Interviewer: How does an antibody grip a surface that mixes acidic side chains with aromatic and greasy ones? That is the problem posed by this bacterial DUF3768 domain-containing protein.

Target: MHDENATQMAALNGQARRSFDGCRVVITQGIQALGEASISSVLSAVRQFDAFTCDNDPFGEQDFGQITHDGHSIFWKFDYYDLDFTMHSPDPSDPSVTARILTVMLAEEY

Starting Fv, heavy (HC) and light (LC) variable domains: VH: EVQLQQSGAELVKPGASVKLSCTSSGFSIENQDIQWVKQRPEEGLEWIGRISLLLGIIKYDPKFQGKATITVDTSSNTAYLQLNSLTSEDTALYYCTRDGLRSRIPFAYWGQGTLVTVSA VL: DIQMTQSPASLSASVGETVTITCRASGNIFNYLSWFQQKQGKSPQLLVYSASYLVDGVPSRFSGSGSGTQYSLKINSLQPEDFGTYYCQHYYYTTVTFGGGTKLEIK

A model of the two together, with the target as the first chain:
């Protein structure tokens, strides 16, 4: 997001990802089909993710990552909506105007 | 590879309804935002609306409230656009689109478009 | 609502020339702006997102710039495949609005 503080975005996304507070966590049907133990392990891996690089985090916002669990490639990502879910948040760096969505999905679902 | 395959051209009479389809391959439609865009001949592009099954939301541009209905059938991986009470103003190309992986990249993938012609 | 004014509406240029297309928003859109290319008979294709980021595979002769209310798409050293219609589009808060388009024709 140009003109937004990438450091502030990374802090908000990191806090939300590690705590699952300040966001709505959504797991897709493909993740649900893995079974309860796998879902728990996948969510734990998402919370612990720290493998950001210039290549996979070009904006420095820590809004996306890929993990592997039992041979499955899994994406997690943040999306930012306004509070009414009309469109993109007017300011993703401001939690008071942002609905922050953390989606965990199989890469093949993307 | 991601593909959006749209249904064929429609010739319809004023006052009728039409339902256009957009079948997705290479991804699961229930996990993506699908958007619809209208392009009139020799005119620009207009956003119709967006559906996100994952979030349980459907939004329309105010111009299309009551005119357009967006639905999805997950079993066929197909999104639909229904247009009601057709007039000559509805003669246009209609595209379905999908966003990119990150929220910064809307409208990353486009179907080939469906021409709707409304003629008396 | 935020209106988009795209200029010029049409532009004639020769292969090898450099052209610039502009979009002006009636209010700040905070770089929530994309550029699309539409060749005759084809669907639009995304070239630039977030004002200045090129989609993978788009030639580096394309560049986007701008902020606030004024944005530009620059095409260096035009090639025959670059002729077509270009649209800007904002996706800032509340709705999606496209510019009126710029038809780029060979001179």
């Amino acid at each position: 997001m140009h003109d937004e503080n990438a450091t502030q975005m990374a802090a908000l996304n990191g806090q939300a990802r590690r705590s699952f507070d300040g966001c709505r966590v959504v797991i897709t049907q493909g993740i649900q089909a893995l079974g309860e133990a796998s879902i728990s392990s996948v969510l734990s891996a998402v919370r612990q993710f720290d493998a950001f690089t210039c290549d996979n985090d070009p904006f420095g916002e820590q809004d996306f990552g890929q993990i592997t669990h039992d041979g499955h490639s899994i994406f997690w990502k943040f999306d930012y909506y306004d509070l009414d879910f009309t469109m993109h948040s007017p300011d993703p760096s401001d939690p008071s105007v942002t609905a922050r969505i953390l989606t965990v999905m199989l890469a093949e679902e993307y | 590879e991601v593909q959006l395959q749209q249904s064929g051209a429609e010739l319809v009479k004023p006052g009728a309804s039409v339902k256009l389809s957009c079948t997705s391959s290479g991804f699961s439609i229930e996990n993506q935002d699908i958007q619809w865009v209208k392009q009139r001949p020799e005119e620009g592009l207009e956003w119709i609306g967006r559906i996100s099954l994952l979030l349980g939301i459907i939004k329309y541009d105010p111009k299309f409230q009551g005119k357009a209905t967006i639905t999805v059938d997950t079993s066929s991986n197909t999104a639909y656009l229904q247009l009601n009470s057709l007039t000559s103003e509805d003669t246009a190309l209609y595209y379905c689109t999908r966003d990119g992986l990150r929220s910064r990249i809307p409208f990353a993938y486009w179907g080939q478009g469906t021409l709707v012609t409304v003629s008396a | 609502d935020i209106q988009m004014t795209q200029s010029p509406a049409s532009l004639s240029a020769s292969v090898g020339e450099t052209v610039t297309i502009t979009c002006r928003a009636s209010g700040n859109i905070f770089n929530y702006l994309s550029w699309f290319q539409q060749k005759q008979g084809k669907s639009p294709q995304l070239l630039v997102y977030s004002a200045s980021y090129l989609v993978d595979g788009v030639p580096s002769r394309f560049s986007g710039s701008g902020s606030g209310t004024q944005y530009s798409l620059k095409i260096n050293s035009l090639q025959p495949e670059d002729f077509g219609t270009y649209y800007c589009q904002h996706y800032y808060y509340t709705t999606v609005t496209f510019g009126g388009g710029t038809k780029l024709e060979i001179k």

Designer: It must cover the nonpolar parts without stranding the charges. All structures and binding outcomes here are model predictions, not measurements. Numbering is sequential along each chain, and residues without HC or LC are the target's. Each design is compared with the incumbent, the best so far, whose mutations it inherits.

Interviewer: What comes of HC E30A with LC Y91I/T94Y?

Designer: It ranks about level with the start, which stays the incumbent. HC Ala30 keeps little of the glutamate's contact with Gln29, and LC Tyr94 only grazes Asp82. LC Ile91 sits closer against His88, but LC Tyr32 loses its hydrogen bond there, so gains and losses may cancel.

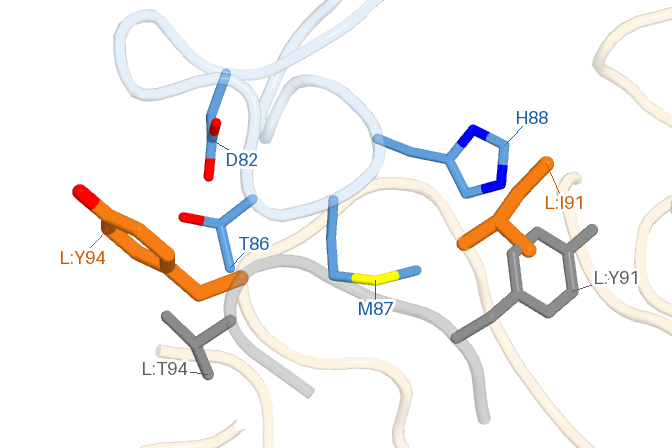
LC T94Y/Y91I near Asp82, Thr86, Met87 and His88, with old side chains gray, new ones orange and target residues blue. These views use one predicted model apiece and draw its polar contacts as dashes; the text follows the consensus of the predictions, so the two can differ.

Interviewer: And HC E30T/R98I/R104L?

Designer: That ranks lower. HC Arg98 hydrogen-bonds to Tyr110, while HC Arg104 pairs with Glu61 and leans on Phe59. The aliphatic replacements keep none of this, and HC Thr30 leaves Gln29. The lost arginines are the likely cost, since hydrocarbon cannot offer hydrogen bonds or countercharge.

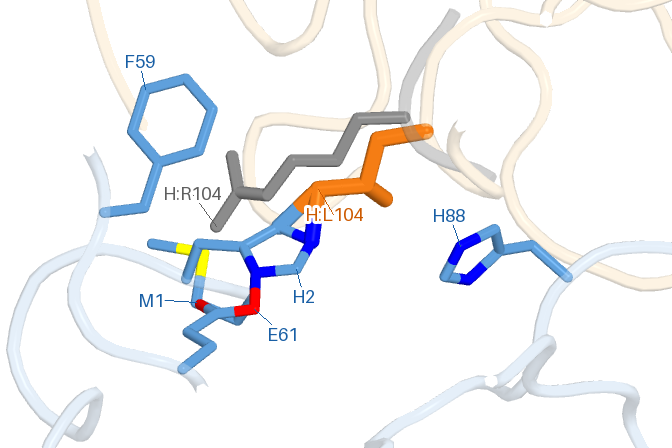
HC R104L with Phe59, Glu61 and His88.

Interviewer: What about HC P106W with LC Y93S/T94Y?

Designer: It outperforms the start in silico and becomes the incumbent. HC Pro106, in CDR-H3, has no lasting target contact, whereas tryptophan reaches Tyr81, Met87 and His88. LC Ser93 gives up the tyrosine's packing against Asp82 and Pro90, while LC Tyr94 settles against Asp82 and Asp84. Burying more surface may help, though the mutations share the credit.

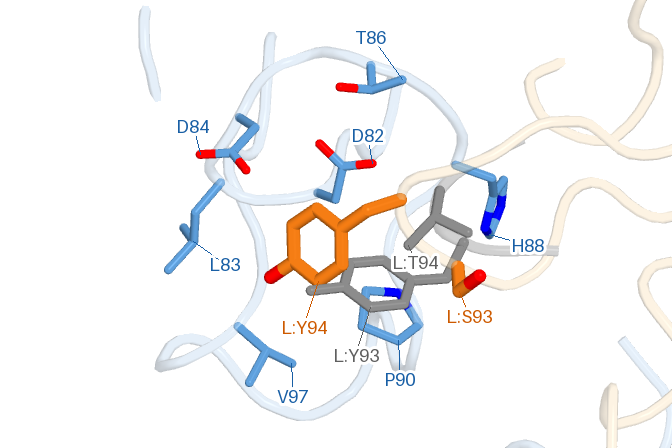
LC Y93S/T94Y with Asp82, Asp84, His88 and Pro90.

Interviewer: How does HC R50Y/R102I fare?

Designer: It underperforms. HC Tyr50 trades the arginine's contacts with Thr86 and Met87 for Tyr81 and the Phe85 backbone. HC Ile102 still meets Phe64 but cannot form the salt bridge to Asp63, suggesting that packing alone is insufficient there.

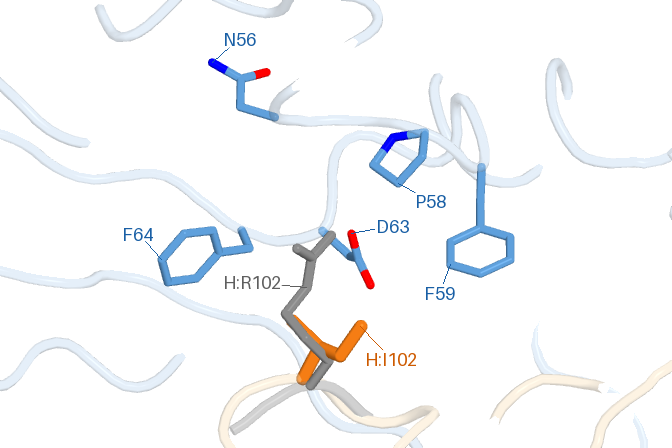
HC R102I with Asn56, Asp63 and Phe64.

Interviewer: Take HC L101E with LC S52L/S93G.

Designer: This is computed to be strongly unfavorable. HC Leu101 nestles among Phe64, Phe75, Lys77 and Tyr110; glutamate retains only Tyr110, and HC Arg98's hold on that residue loosens. A carboxylate probably suits this aromatic hollow poorly. The LC positions have little or no target contact before or after.

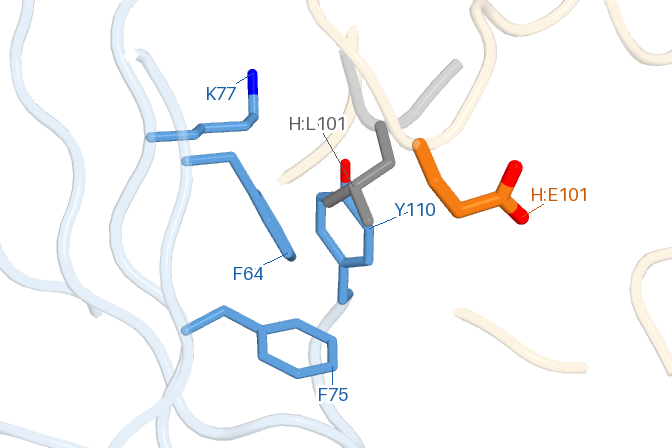
HC L101E with Phe64, Phe75, Lys77 and Tyr110.

Interviewer: What does HC D33T/S103T with LC Y92K do?

Designer: The ranking hardly moves, so the incumbent stays. HC Thr33 drops the aspartate's hydrogen bond to Tyr81, HC Thr103 adds one to Asp79, and LC Lys92 swaps ring packing against Pro90 for a bond to its backbone. These look like even trades.

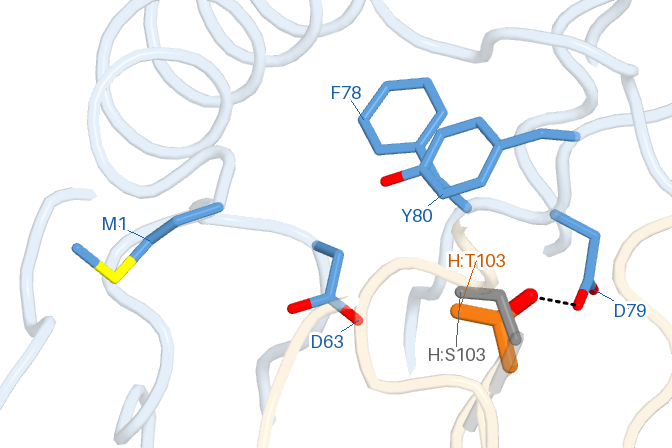
HC S103T with Asp79 and Tyr80.

Interviewer: And HC S28V/D33G?

Designer: It ranks higher and takes over as incumbent. Where HC Ser28 in CDR-H1 only brushes Glu109, valine rests against it and makes a backbone-to-backbone hydrogen bond. Its branched side chain may favor a suitable backbone shape, though its effect isn't isolated. HC Gly33 forgoes the Tyr81 bond, which again appears dispensable.

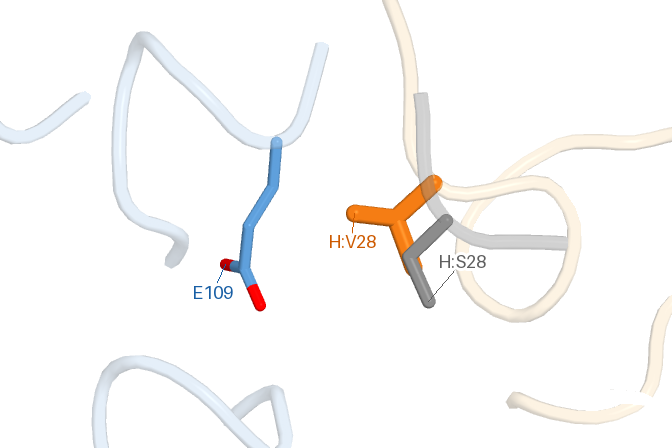
HC S28V with Glu109.

Interviewer: What happens with HC L101V/R102Y/R104I?

Designer: It ranks far lower. The shorter HC Val101 keeps Tyr110 but misses Phe64, Phe75 and Lys77. Replacing the arginines removes their salt bridges to Asp63 and Glu61. CDR-H3 seems to lose its hydrophobic fit and charge pairing together.

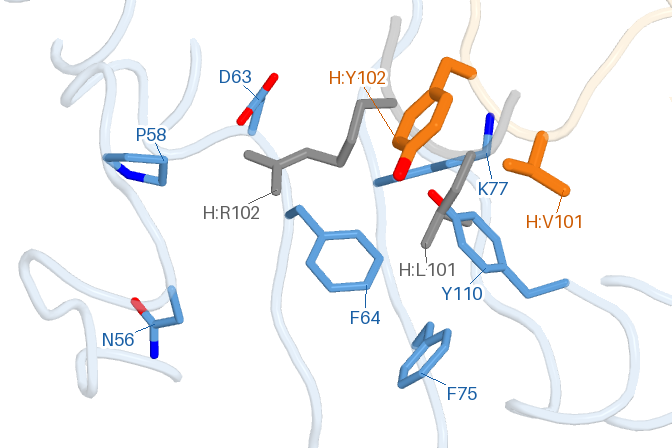
HC L101V/R102Y with Asp63, Phe64, Phe75, Lys77 and Tyr110.

Interviewer: How about HC V28L/S103A with LC Y91R?

Designer: It underperforms by a wide margin. HC Leu28 loses valine's backbone bond and most of its contact with Glu109. HC Ala103 still touches Tyr80 and LC Arg91 still touches His88, but HC Trp106 leaves Tyr81 and LC Ser93 loses a backbone bond to His88. The disturbance is scattered, with no clear single cause.

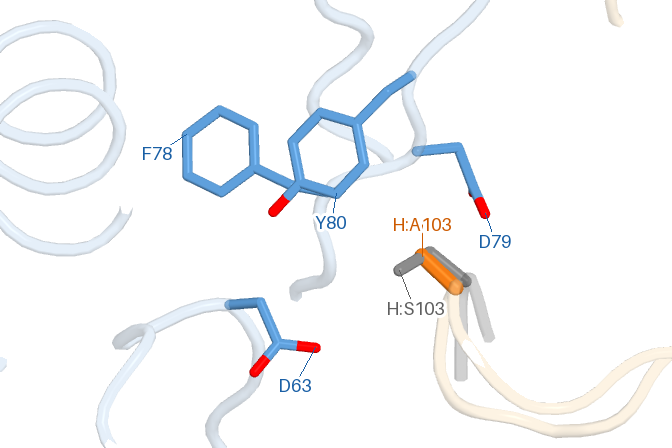
HC S103A with Asp79 and Tyr80.

Interviewer: Consider HC R98V/L101M with LC Y49P.

Designer: The combination is computed to be unfavorable. HC Met101 preserves leucine's contacts and adds Met105, so it seems to fit. More suspect are HC Val98, which abandons Tyr110, and LC Pro49, which loses a faint contact with Phe59 and may strain the framework.

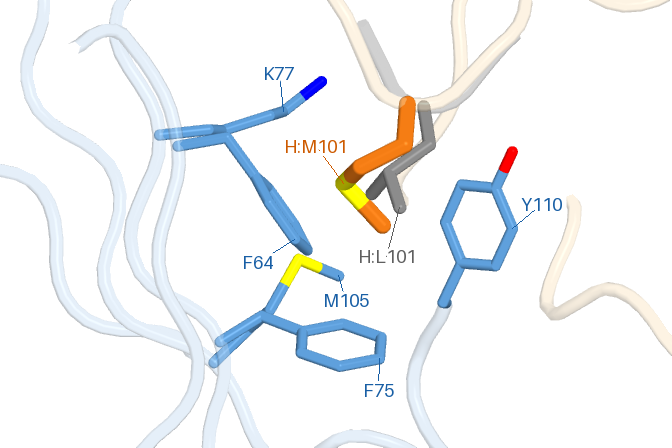
HC L101M with Phe64, Phe75, Met105 and Tyr110.

Interviewer: Where does HC N31T/R98E with LC Y53M land?

Designer: It ranks far below the incumbent. HC Glu98 loses Tyr110 and brings negative charge toward the target's acidic C-terminus, a plausible penalty. HC Thr31 loses asparagine's contact with Thr28 and bonds to Glu109's backbone instead. LC Met53 keeps Phe59 and adds Pro58, evidently without compensating.

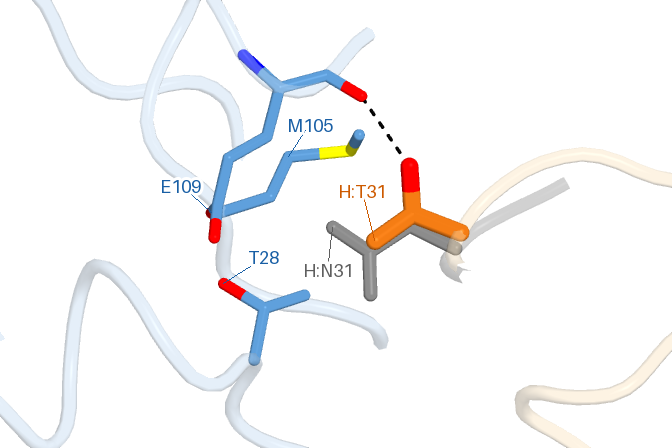
HC N31T with Thr28, Met105 and Glu109.

Interviewer: And HC S103D/W106Y?

Designer: It is computed to be roughly neutral and isn't kept. HC Asp103 gains a hydrogen bond to His88 but sits near the like charges of Glu61 and Asp79, perhaps offsetting it. HC Tyr106 loses Tyr81 yet still covers Met87 and His88, so a smaller aromatic seems tolerable.

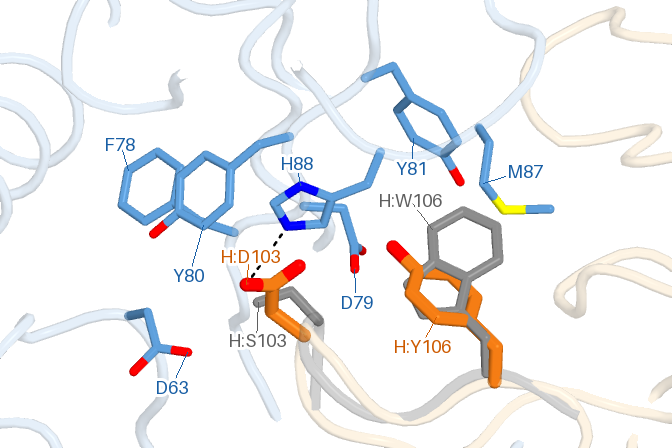
HC S103D/W106Y with Asp79, Tyr81, Met87 and His88.

Interviewer: What of HC F27W/W106N with LC F30W?

Designer: That design underperforms in silico. HC Trp27 only skims Tyr110, where phenylalanine fits closely, and HC Asn106 loses tryptophan's contacts entirely. LC position 30 stays clear of the target. I infer that one HC side chain is too bulky and the other too small and polar.

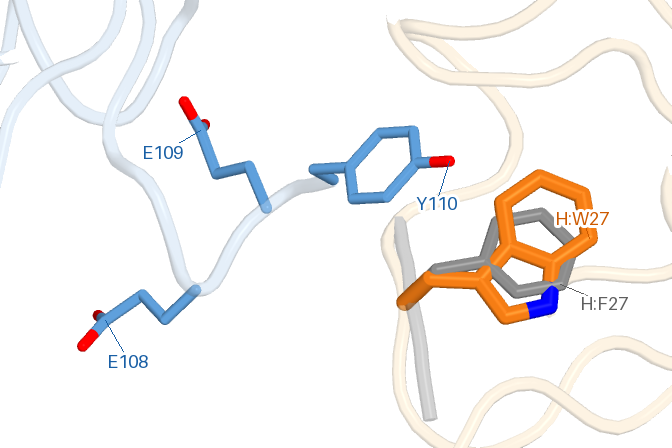
HC F27W with Glu108, Glu109 and Tyr110.

Interviewer: How does HC F27Y with LC S93K compare?

Designer: The two rank about equally, and the incumbent stands. HC Tyr27 keeps the Tyr110 contact, consistent with a single ring fitting there. LC Lys93 still meets Pro90, though it loses serine's backbone bond to His88.

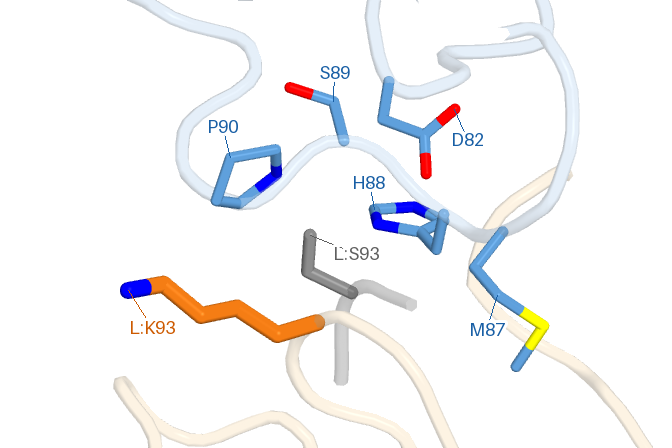
LC S93K with His88 and Pro90.

Interviewer: What follows from HC L55F/I57F?

Designer: A lower rank. Both CDR-H2 rings touch Phe85, and HC Phe55 retains Tyr81 and Ile101 but loses a backbone bond to Arg24. Meanwhile HC Asn31 and HC Leu54 leave Thr28, and HC Asn31 loses its Glu109 bond. The added bulk may displace these neighbors.

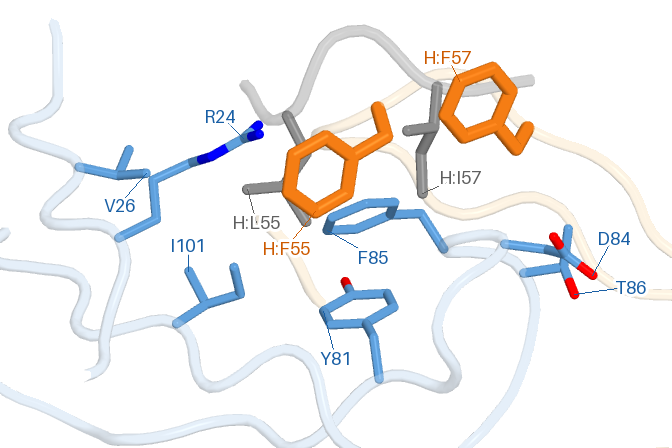
HC L55F/I57F with Arg24, Tyr81, Phe85 and Ile101.

Interviewer: And HC S52V/I58L with LC V55L?

Designer: This is computed to be favorable and becomes the incumbent. None of the old side chains holds the target, and among the new ones only HC Val52 grazes Tyr81. Nearby, HC Leu55 gains Val26 but loses its Arg24 bond, HC Ile57 gains Tyr81, and HC Lys59 moves from Asp84 and Phe85 to Met87. CDR-H2 may be resettling, but direct contacts don't explain the gain.

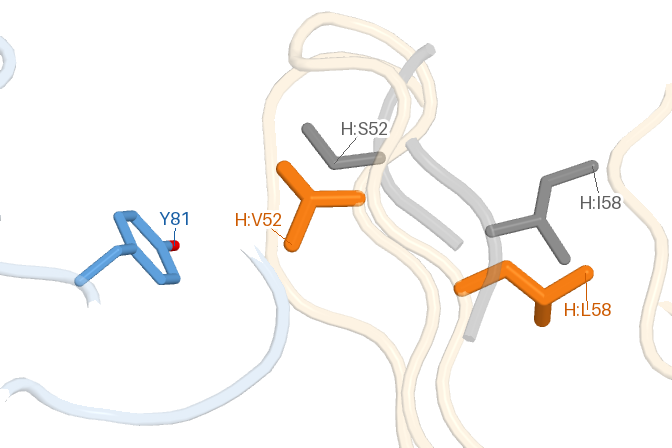
HC S52V/I58L with Tyr81.

Interviewer: Which design is best overall?

Designer: That one, carrying HC S28V/D33G/S52V/I58L/P106W and LC V55L/Y93S/T94Y. It ranks far above the start, with a confidently predicted interface.

Final sequence: VH: EVQLQQSGAELVKPGASVKLSCTSSGFVIENQGIQWVKQRPEEGLEWIGRIVLLLGILKYDPKFQGKATITVDTSSNTAYLQLNSLTSEDTALYYCTRDGLRSRIWFAYWGQGTLVTVSA VL: DIQMTQSPASLSASVGETVTITCRASGNIFNYLSWFQQKQGKSPQLLVYSASYLLDGVPSRFSGSGSGTQYSLKINSLQPEDFGTYYCQHYYSYTVTFGGGTKLEIK

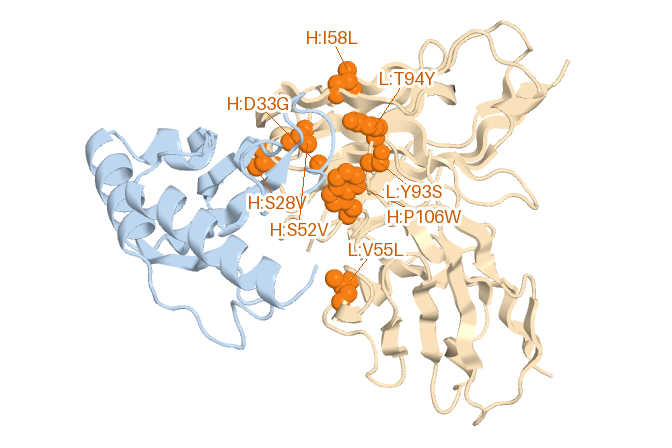
The final complex, with the target pale blue, the binder pale orange and side chains that differ from the start as orange spheres.

Interviewer: So what does this target want from a binder?

Designer: With the caveat that the mutations come in groups, the predictions favor a CDR-H3 combining positive charge and hydrophobic fit. HC Arg98 holds Tyr110, HC Arg102 and HC Arg104 pair with Asp63 and Glu61, and HC Leu101 fills the hollow by Phe64 and Phe75. HC position 106 suits tryptophan or tyrosine against Met87.

Around that core, they favor a single ring at HC position 27 for Tyr110, with HC Val28 and HC Asn31 at Glu109. Aliphatic HC Leu54, HC Leu55 and HC Ile57 cover Val26, Tyr81 and Phe85, while LC tyrosines meet Phe59, His88 and Pro90.

They disfavor removing the CDR-H3 arginines, putting acid at HC position 98 or 101, shrinking HC Leu101, placing a small polar residue at HC position 106, and adding bulk at HC positions 27, 28, 55 and 57.